# Reshaping a nanobody against kynurenine formamidase

Our target was kynurenine formamidase from Desulfovibrionaceae, possibly a single domain of the full protein. Our binder was a 126-residue nanobody. Every structure and binding outcome here was predicted by modelling the two together, and none was measured.

The target: MQTIDLSHTIRTGMPVFPGDETPNVRRTHFVKKHGFAQTALTLTTHAGTHVDAAAHLFLDAPTLDGLGPDNFTGWGAVLDLTALTTPLIDQPALASLADIDSLDFALLHTGWDRHWNTDRYYRDFPTLTQTAARFLAGLGLKGVGVDTPSPDPVDSHDLPAHRILFDHGLTIVENLTRLGDLPSESFIFCCLPLKIADGEASPCRAVGIAL

The starting nanobody: EVQLVESGGGLVQPGGSLRLSCAASGRLQFVIIMAWFRQAPGQEREFVAGITRFSGDELYADSVRGRFTNSRDNSKNTLYLQMNSLRAEDTAVYYCAAIERLSRRGRITREDVAYWGQGTLVTVSS

Co-folded model of the target and the binder:
């Protein structure tokens, strides 16, 4: 059994959406001075690799702490989209996912994570068309994961891909990395959030488990 | 817990119209789809129509597409089904349903339903 870490390190000064607060990771206690180490964190729920629930966009909607943990684990498949020549992920590029029985998480490997820690990461990344989002929403998934900042463009006002996916009960995992290291055959994907009261999103340690 | 109360069933002639209502109350936070199912005598409950709770996207079984129209009133948590051009095969008990998770590919089935109403009878007869 091999566990592949699909998460970015959370650190002070790491990339964020333009205008968002950056994380602060501050050591408050030191082994040499206090006999133990302790760190204070200040970060948004959307910092780094994270999972979104419908409460991100909708009133009176599911929050992460209200969803049982089986919503964040399941059979995963990675779809290699690194050869795309356009910034749009349309349904034809996703069609092979329909051939997979018992799929819980579709992970979209665009390779965009290579731009992590640069300004480029938040510009012109691949996003889903509405047709592609509807196709994914019809597959019986627990969630969709991307190695980009978002399945919608950074300047989107209405977030149509988010809305379509949430309408069908899916969660969305953003800022994944190392999707190319996942096996082509079956694996278990885990994206368990922190259990934050009424949390619309949470950082997670996203992993793939090759059995 | 979610409570669903249907009304509006009755007897109607072929080609006629009928409007069903479903009043929903209780804990709706985890409901993603409000739907209508129907059960003809001797058959299983089958999906008819639905609306996604957050965006209001409409879903229809092929057998009713173009004849039945979903709608909703969010201020009253009420789902409606306008049934036009009714046929004898539309005769069934119609159930309101609340769905919290979809685990089946490509279709909504009775196994997806978390909460059922008590049903309202629609009879289409000459």
């Amino acid at each position: 059994m091999q566990t592949i870490d699909l998460s970015h390190t959370i650190r002070t000064g790491m990339p964020v959406f333009p205008g968002d607060e950056t994380p602060n990771v501050r050591r408050t206690h030191f082994v040499k001075k206090h006999g133990f180490a302790q760190t204070a964190l200040t970060l948004t729920t959307h910092a780094g690799t994270h999972v979104d629930a419908a409460a991100h966009l909708f009133l009176d909607a599911p929050t992460l702490d209200g969803l049982g943990p089986d919503n964040f684990t399941g059979w995963g498949a990675v779809l290699d989209l690194t050869a795309l020549t356009t910034p749009l992920i349309d349904q034809p590029a996703l069609a092979s996912l329909a051939d997979i029985d018992s799929l819980d998480f579709a992970l979209l490997h665009t390779g965009w994570d290579r731009h992590w820690n640069t300004d480029r990461y938040y510009r012109d990344f691949p996003t889903l068309t509405q047709t592609a989002a509807r196709f994914l929403a019809g597959l019986g998934l627990k969630g969709v994961g991307v190695d980009t900042p978002s399945p919608d463009p950074v300047d989107s006002h209405d977030l149509p891909a988010h809305r379509i996916l949430f309408d069908h009960g899916l969660t969305i995992v953003e800022n994944l990395t190392r999707l190319g290291d996942l096996p082509s055959e079956s694996f278990i994907f885990c994206c368990l959030p922190l259990k934050i009261a009424d949390g619309e999103a949470s950082p997670c340690r996203a992993v793939g488990i090759a059995l | 817990e979610v409570q669903l109360v249907e009304s509006g069933g009755g007897l109607v002639q072929p080609g006629g119209s009928l409007r069903l209502s479903c009043a929903a109350s209780g804990r709706l936070q985890f409901v993603i789809i409000m739907a209508w199912f129907r059960q003809a005598p001797g058959q299983e409950r089958e999906f008819v129509a639905g609306i996604t709770r957050f965006s209001g996207d409409e879903l229809y079984a092929d057998s009713v597409r173009g004849r039945f129209t979903n709608s909703r009133d969010n201020s009253k948590n009420t789902l409606y089904l306008q049934m036009n051009s009714l046929r004898a095969e539309d005769t069934a008990v119609y159930y309101c349903a609340a769905i919290e998770r979809l685990s089946r590919r490509g279709r909504i089935t009775r196994e997806d339903v978390a909460y059922w109403g008590q049903g309202t009878l629609v009879t289409v007869s000459s």

The site joined a target loop, F58 to P62, with neighbouring helices and loops around R134 to K142, R163 to G169, and A98 to D101. Numbering ran sequentially along each chain, without an antibody scheme. Each mutant was built on the incumbent, the best design so far, and compared with it.

## T52→S + R53→K + R104→E + G106→E

In CDR2, T52 hydrogen-bonded to target D167, and R53 formed a salt bridge with target D60. In CDR3, R104 grazed target G140, while G106 bonded backbone to backbone with target G138.

The predicted outcome for target engagement was a large loss. No reliable pose emerged. Glutamate may have crowded the close approach that glycine allowed, but no single replacement could be blamed.

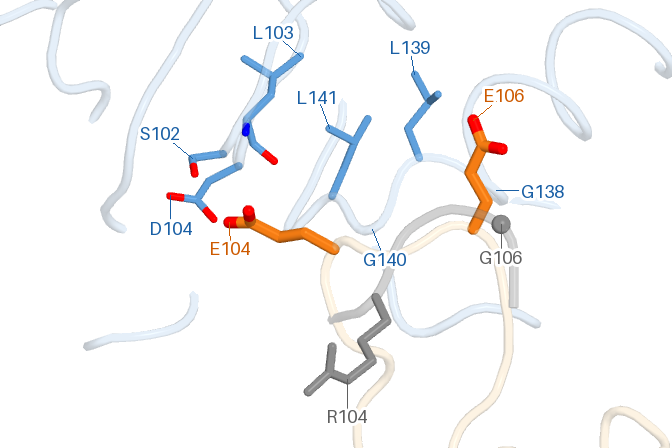
R104→E and G106→E near target G138 to L141, with the mutant laid onto the earlier pose, old side chains gray, new ones orange and target residues blue. Here and below, any dashes link polar atoms that lie close in one sampled model; only those that persist from model to model count as bonds in the text.

## I32→N

In CDR1, I32 rested against target H168 and G169.

With asparagine there, binding was likely to be poorer. N32 kept only G169, and binder F54 lost target A54. Perhaps isoleucine's shape, branched close to the backbone, had helped seat the loop.

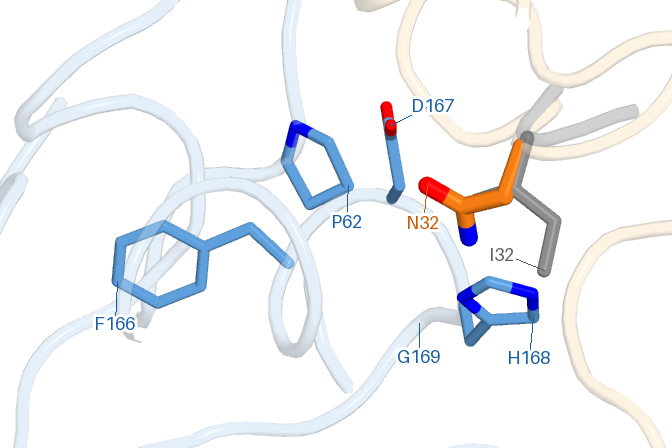
I32→N beside target H168 and G169.

## F54→R

This CDR2 phenylalanine lay among target A54, F58, A61, P62, F166 and D167.

The modelled effect of arginine was reduced engagement. R54 retained F58 and A61 and bonded to the D60 backbone, but gave up the rest. A flexible, charged chain probably filled this largely nonpolar hollow less well than a ring.

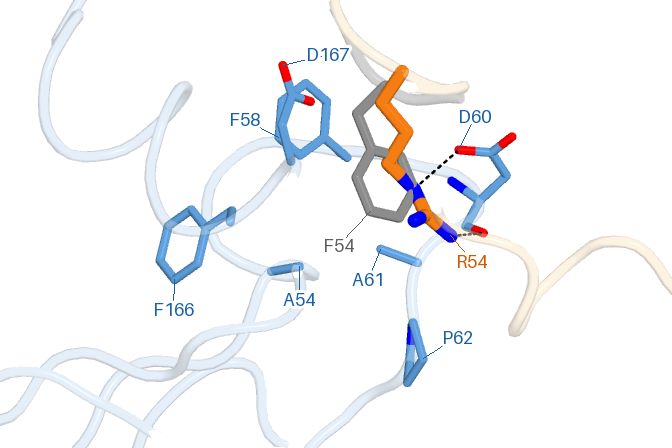
F54→R among target F58, A61, P62 and F166.

## Q29→M

Q29, in CDR1, touched target A61 and hydrogen-bonded to its backbone.

The computed outcome was a loss. M29 lay against A61 and P62, but its side chain could not donate a hydrogen bond, and the added nonpolar contact apparently did not compensate.

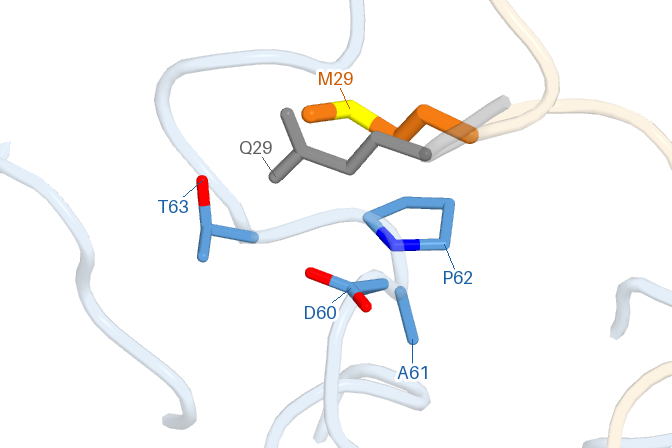
Q29→M next to target A61 and P62.

## Q29→G + F30→G + F54→R + S103→R

The binder's Q29 held target A61, F30 covered target P62, G66 and L67, and F54 filled its hollow. S103, in CDR3, only brushed target G140.

Binding was expected to be far poorer, and the mutant found no convincing placement. Removing both aromatic rings plausibly stripped away much of the nonpolar interface, although only F54→R had been tested alone.

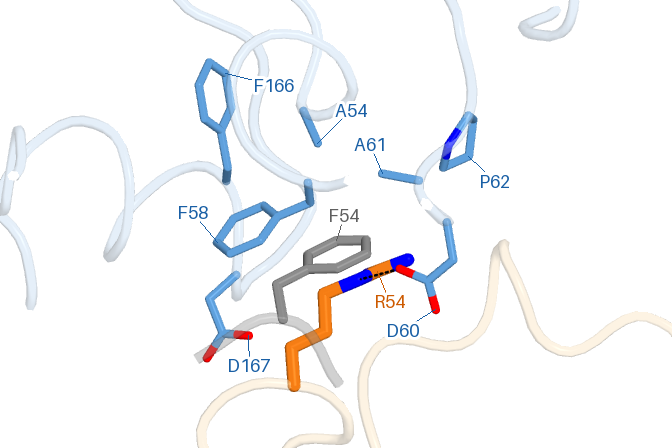
F54→R with target A54, F58, A61, P62 and F166.

## S55→L

In CDR2, S55 hydrogen-bonded to target D167 through both its side chain and its backbone.

The predicted effect was improved engagement, and this mutant became the incumbent. L55 kept the backbone bond and nestled against target F58, R163, I164 and D167. Binder F54 lost target A54 but gained a backbone bond to D167, while binder I32 and T52 reached target P62 and H168, respectively. Covering nonpolar surface seemed worth more than serine's hydroxyl bond.

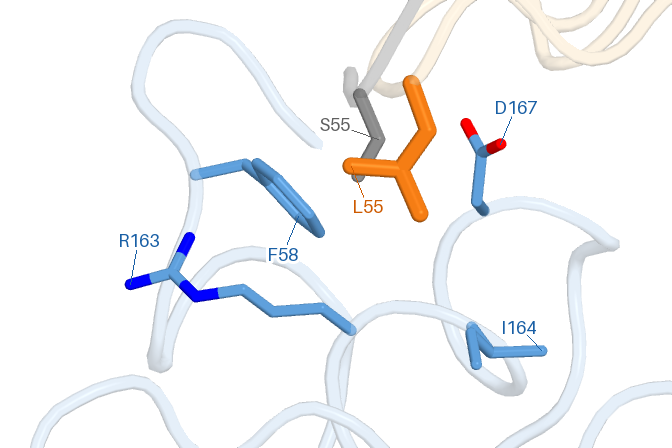
S55→L amid target F58, R163, I164 and D167.

## L55→I

Isoleucine offered the same volume as the leucine lying against target F58, R163, I164 and D167, with different branching.

The modelled outcome was essentially no change, so leucine stayed. I55 missed F58, and binder I32 slipped off target P62. The retained backbone bond and packing along the R163 to D167 helix were apparently enough.

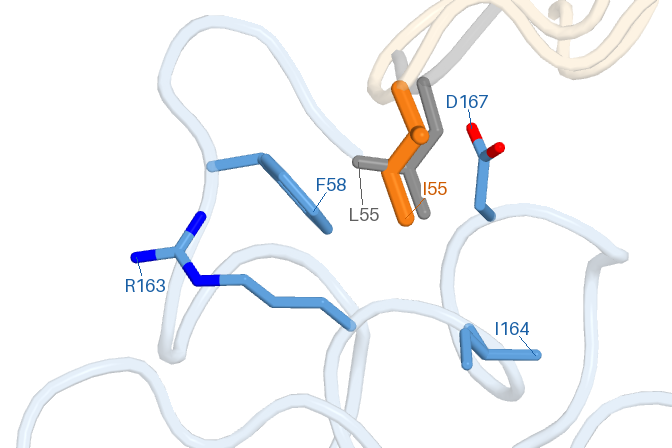
L55→I facing target F58, R163, I164 and D167.

## I32→T

In the incumbent, I32 touched target P62, H168 and G169.

With threonine, binding was likely to be comparable, and the incumbent remained. T32 touched only G169, just as asparagine had, so contacts did not explain their different outcomes. Threonine shares isoleucine's branching near the backbone, which may have mattered more.

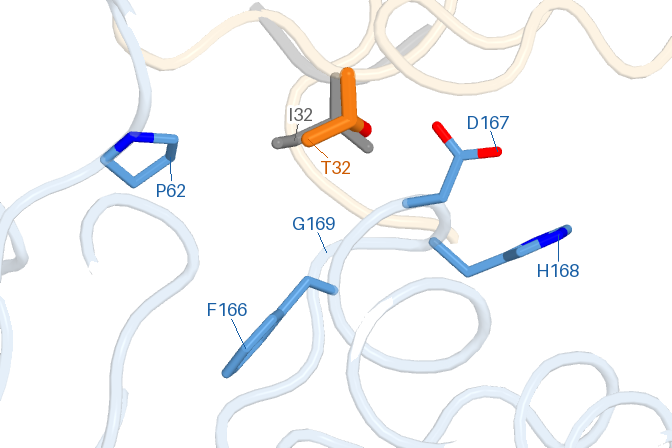
I32→T near target P62, H168 and G169.

## Q29→T + R53→W + L55→S + D57→E

The binder's Q29 bonded to target A61, R53 paired with target D60, and L55 lay against the target's I164 helix. D57, in CDR2, bridged to target R134 and touched H168, close to the like-charged D167.

Predicted engagement was sharply reduced, and the pose shifted. T29 touched A61 and P62 without a hydrogen bond, W53 found no lasting partner, S55 returned to bonding with D167, and E57 kept the R134 bridge. Losing both the D60 pairing and leucine's packing probably outweighed small gains elsewhere.

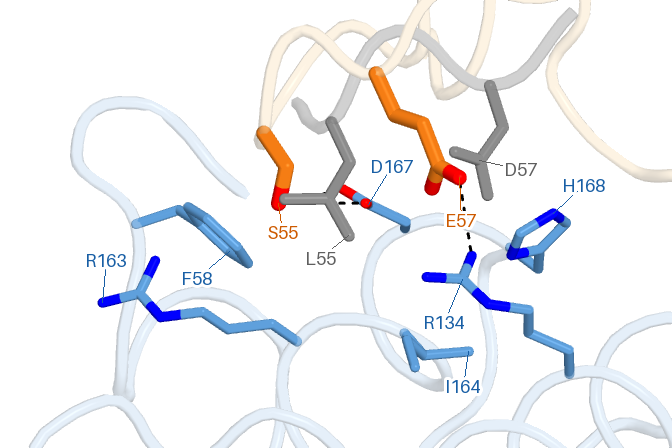
L55→S and D57→E near target R134, I164 and D167.

## L55→W

Here the largest side chain replaced the leucine between target F58 and the R163 to D167 helix.

The computed outcome was a large loss. W55 kept the helix contacts and backbone bond and reached target P160, but left F58, while binder I32 lost target P62. Isoleucine had shed those same contacts harmlessly, so the likelier problem was the ring's bulk.

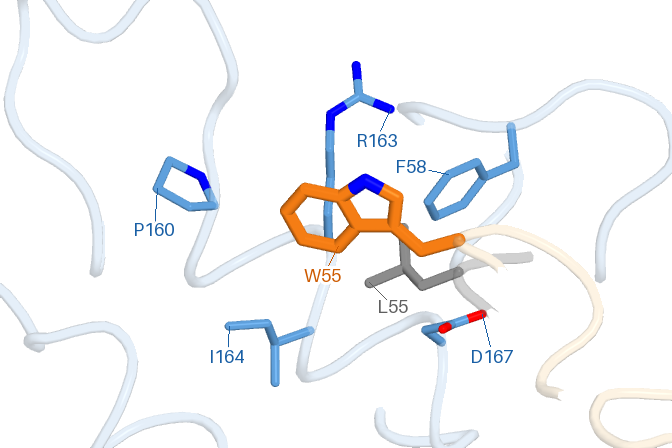
W55 from L55→W, with target F58, P160, R163 and I164.

## R105→K

R105, in CDR3, had initially bonded to the backbone of target A98 and I100, but in the incumbent it merely skimmed target L139.

With lysine, binding was predicted to be better, and the replacement was carried forward alongside L55. K105 restored those backbone bonds and leaned on L139, although binder I32 lost target P62 and binder T52 lost target H168. Lysine's compact charged tip may have fitted the backbone carbonyls more readily.

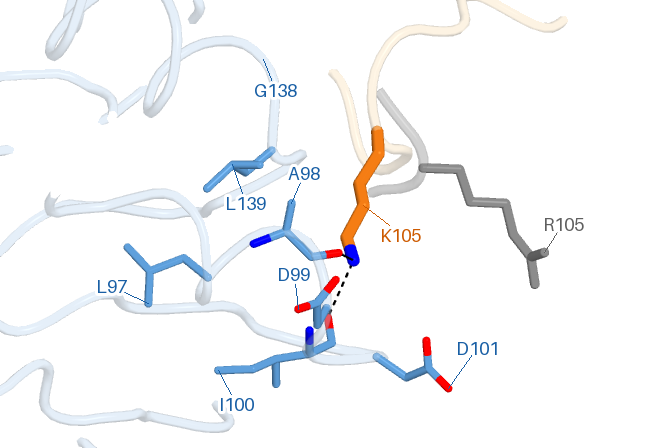
R105→K near target A98, I100 and L139, with the old binder laid onto the new pose.

## F30→M + I32→P + L55→Q + G106→H

The binder's F30 covered target P62, G66 and L67, and I32 met target H168 and G169. L55 sat against the target's I164 helix, and G106 bonded to the target's G138 backbone.

Modelled engagement was greatly reduced, with no trustworthy pose. Proline could have distorted CDR1, and glutamine put a polar group on nonpolar surface, but the individual effects could not be separated.

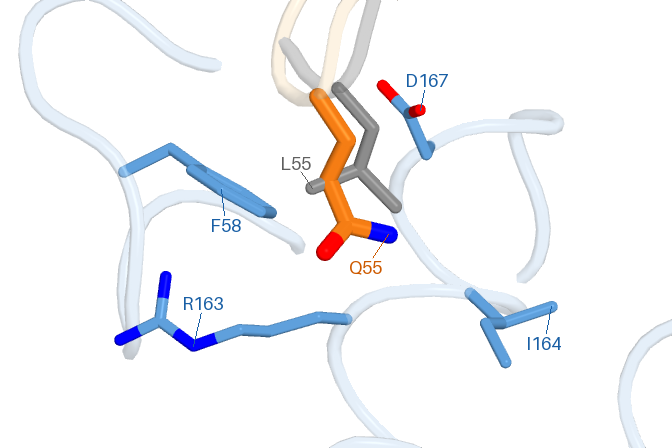
L55→Q by target F58, R163, I164 and D167.

## F30→T

This mutant changed only the ring spanning target P62, G66 and L67.

The predicted outcome was a loss. T30 made glancing contact with P62 and G66 and no longer reached L67. Threonine was probably too short to cover this patch.

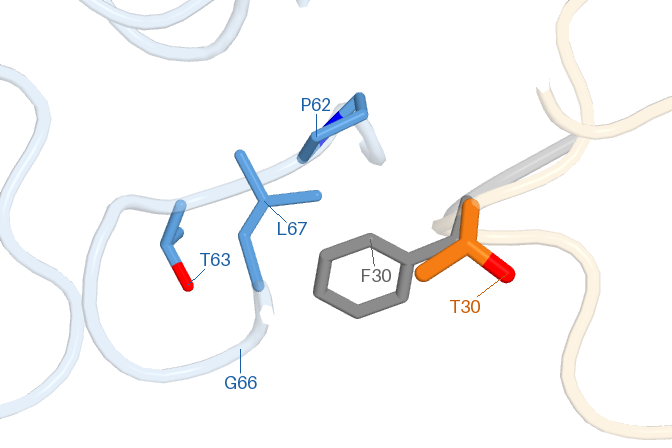
F30→T opposite target P62, G66 and L67.

## D57→N

D57 was attracted to target R134 but sat near the negative charge of target D167.

With the neutral amide, binding was expected to be comparable, so aspartate stayed. N57 exchanged the salt bridge for a hydrogen bond to D167. Binder F54 regained target A54, and binder L55 lost target I164. The lost attraction and the relieved repulsion may have roughly cancelled.

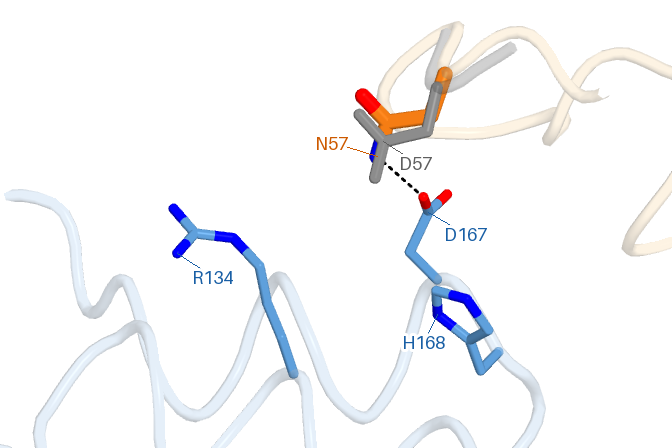
D57→N with target R134, D167 and H168.

## F30→Y + R53→Y + D57→S + S103→Q

The binder's F30 covered the target's P62 patch, R53 and D57 formed salt bridges with target D60 and R134, and S103 grazed target G140.

The computed effect was reduced engagement. Y30 preserved the packing and added a hydrogen bond to target T63. However, Y53 and S57 scarcely reached target D167, and Q103 had no stable contact. Since the R134 bridge had appeared dispensable, losing the D60 pairing was the stronger suspect, though it was never isolated.

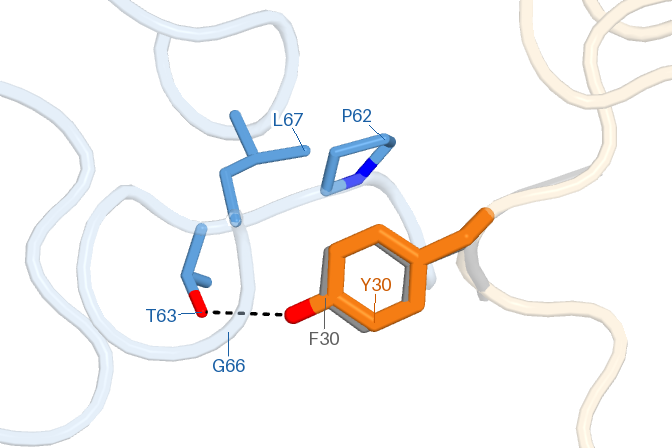
F30→Y beside target P62, T63, G66 and L67.

## Q29→T + I32→T + L102→K + S103→R

The binder's Q29 touched target D60 and bonded to A61, while I32 rested on target H168 and G169. In CDR3, L102 lightly touched target G140 and L141, and S103 brushed G140.

The predicted outcome was an improvement, and this mutant became the incumbent. T29 hydrogen-bonded to D60 and lay against A61 and P62, while T32 met D167 and H168. K102 bonded to the target's G138 backbone, and R103 still only brushed G140.

The binder's unchanged R101 now bonded to the backbone of target G140 and L141 and touched K142. Meanwhile, binder F54 lost target P62, K105 lost its bond to target I100, and G106 lost its bond to target G138. CDR3 may have settled more favorably, but the credit belonged to the combination.

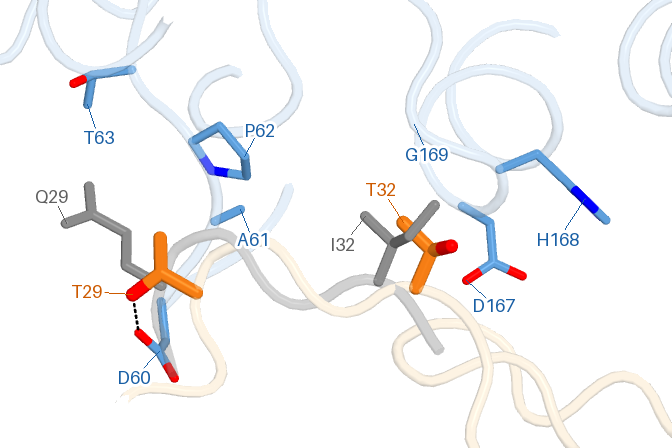
Q29→T and I32→T near target D60, A61, P62, D167 and H168.

## What this target wanted from a binder

The best design carried Q29→T + I32→T + S55→L + L102→K + S103→R + R105→K. It had a confidently modelled interface and was predicted to bind far better than the start.

Its sequence: EVQLVESGGGLVQPGGSLRLSCAASGRLTFVTIMAWFRQAPGQEREFVAGITRFLGDELYADSVRGRFTNSRDNSKNTLYLQMNSLRAEDTAVYYCAAIERKRRKGRITREDVAYWGQGTLVTVSS

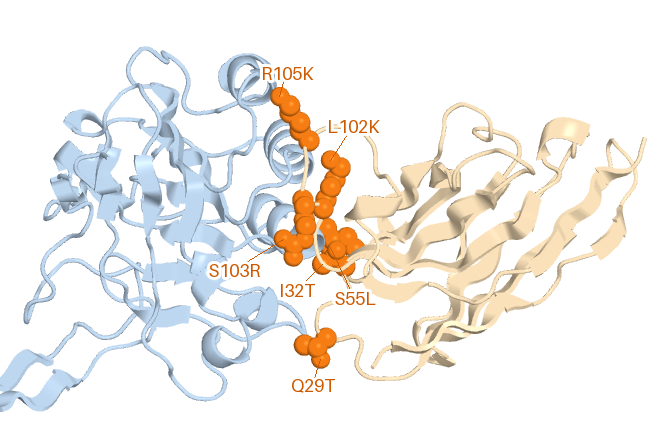
The whole final complex, with the target pale blue, the binder pale orange and side chains differing from the start as orange spheres.

The predictions favored a nonpolar centre: phenylalanine at binder position 30 over target P62, G66 and L67, phenylalanine at 54 against target F58 and A61, and leucine or isoleucine at 55 against target I164. Binder position 32 accepted isoleucine or threonine.

Around that centre, they favored polar partners. Binder T29 and R53 engaged target D60, while binder T52 and the backbone at 54 and 55 held target D167. Binder position 57 took aspartate or asparagine. In CDR3, positively charged R101, K102 and K105 bonded to the target backbone at G140, L141, G138 and A98, with K105 also forming a salt bridge to target D101.

The predictions argued against methionine at binder position 29, a small residue at 30, asparagine at 32, arginine at 54 and especially tryptophan at 55. Replacing binder R53 or G106 also looked risky, although that evidence came only from mutants with several replacements.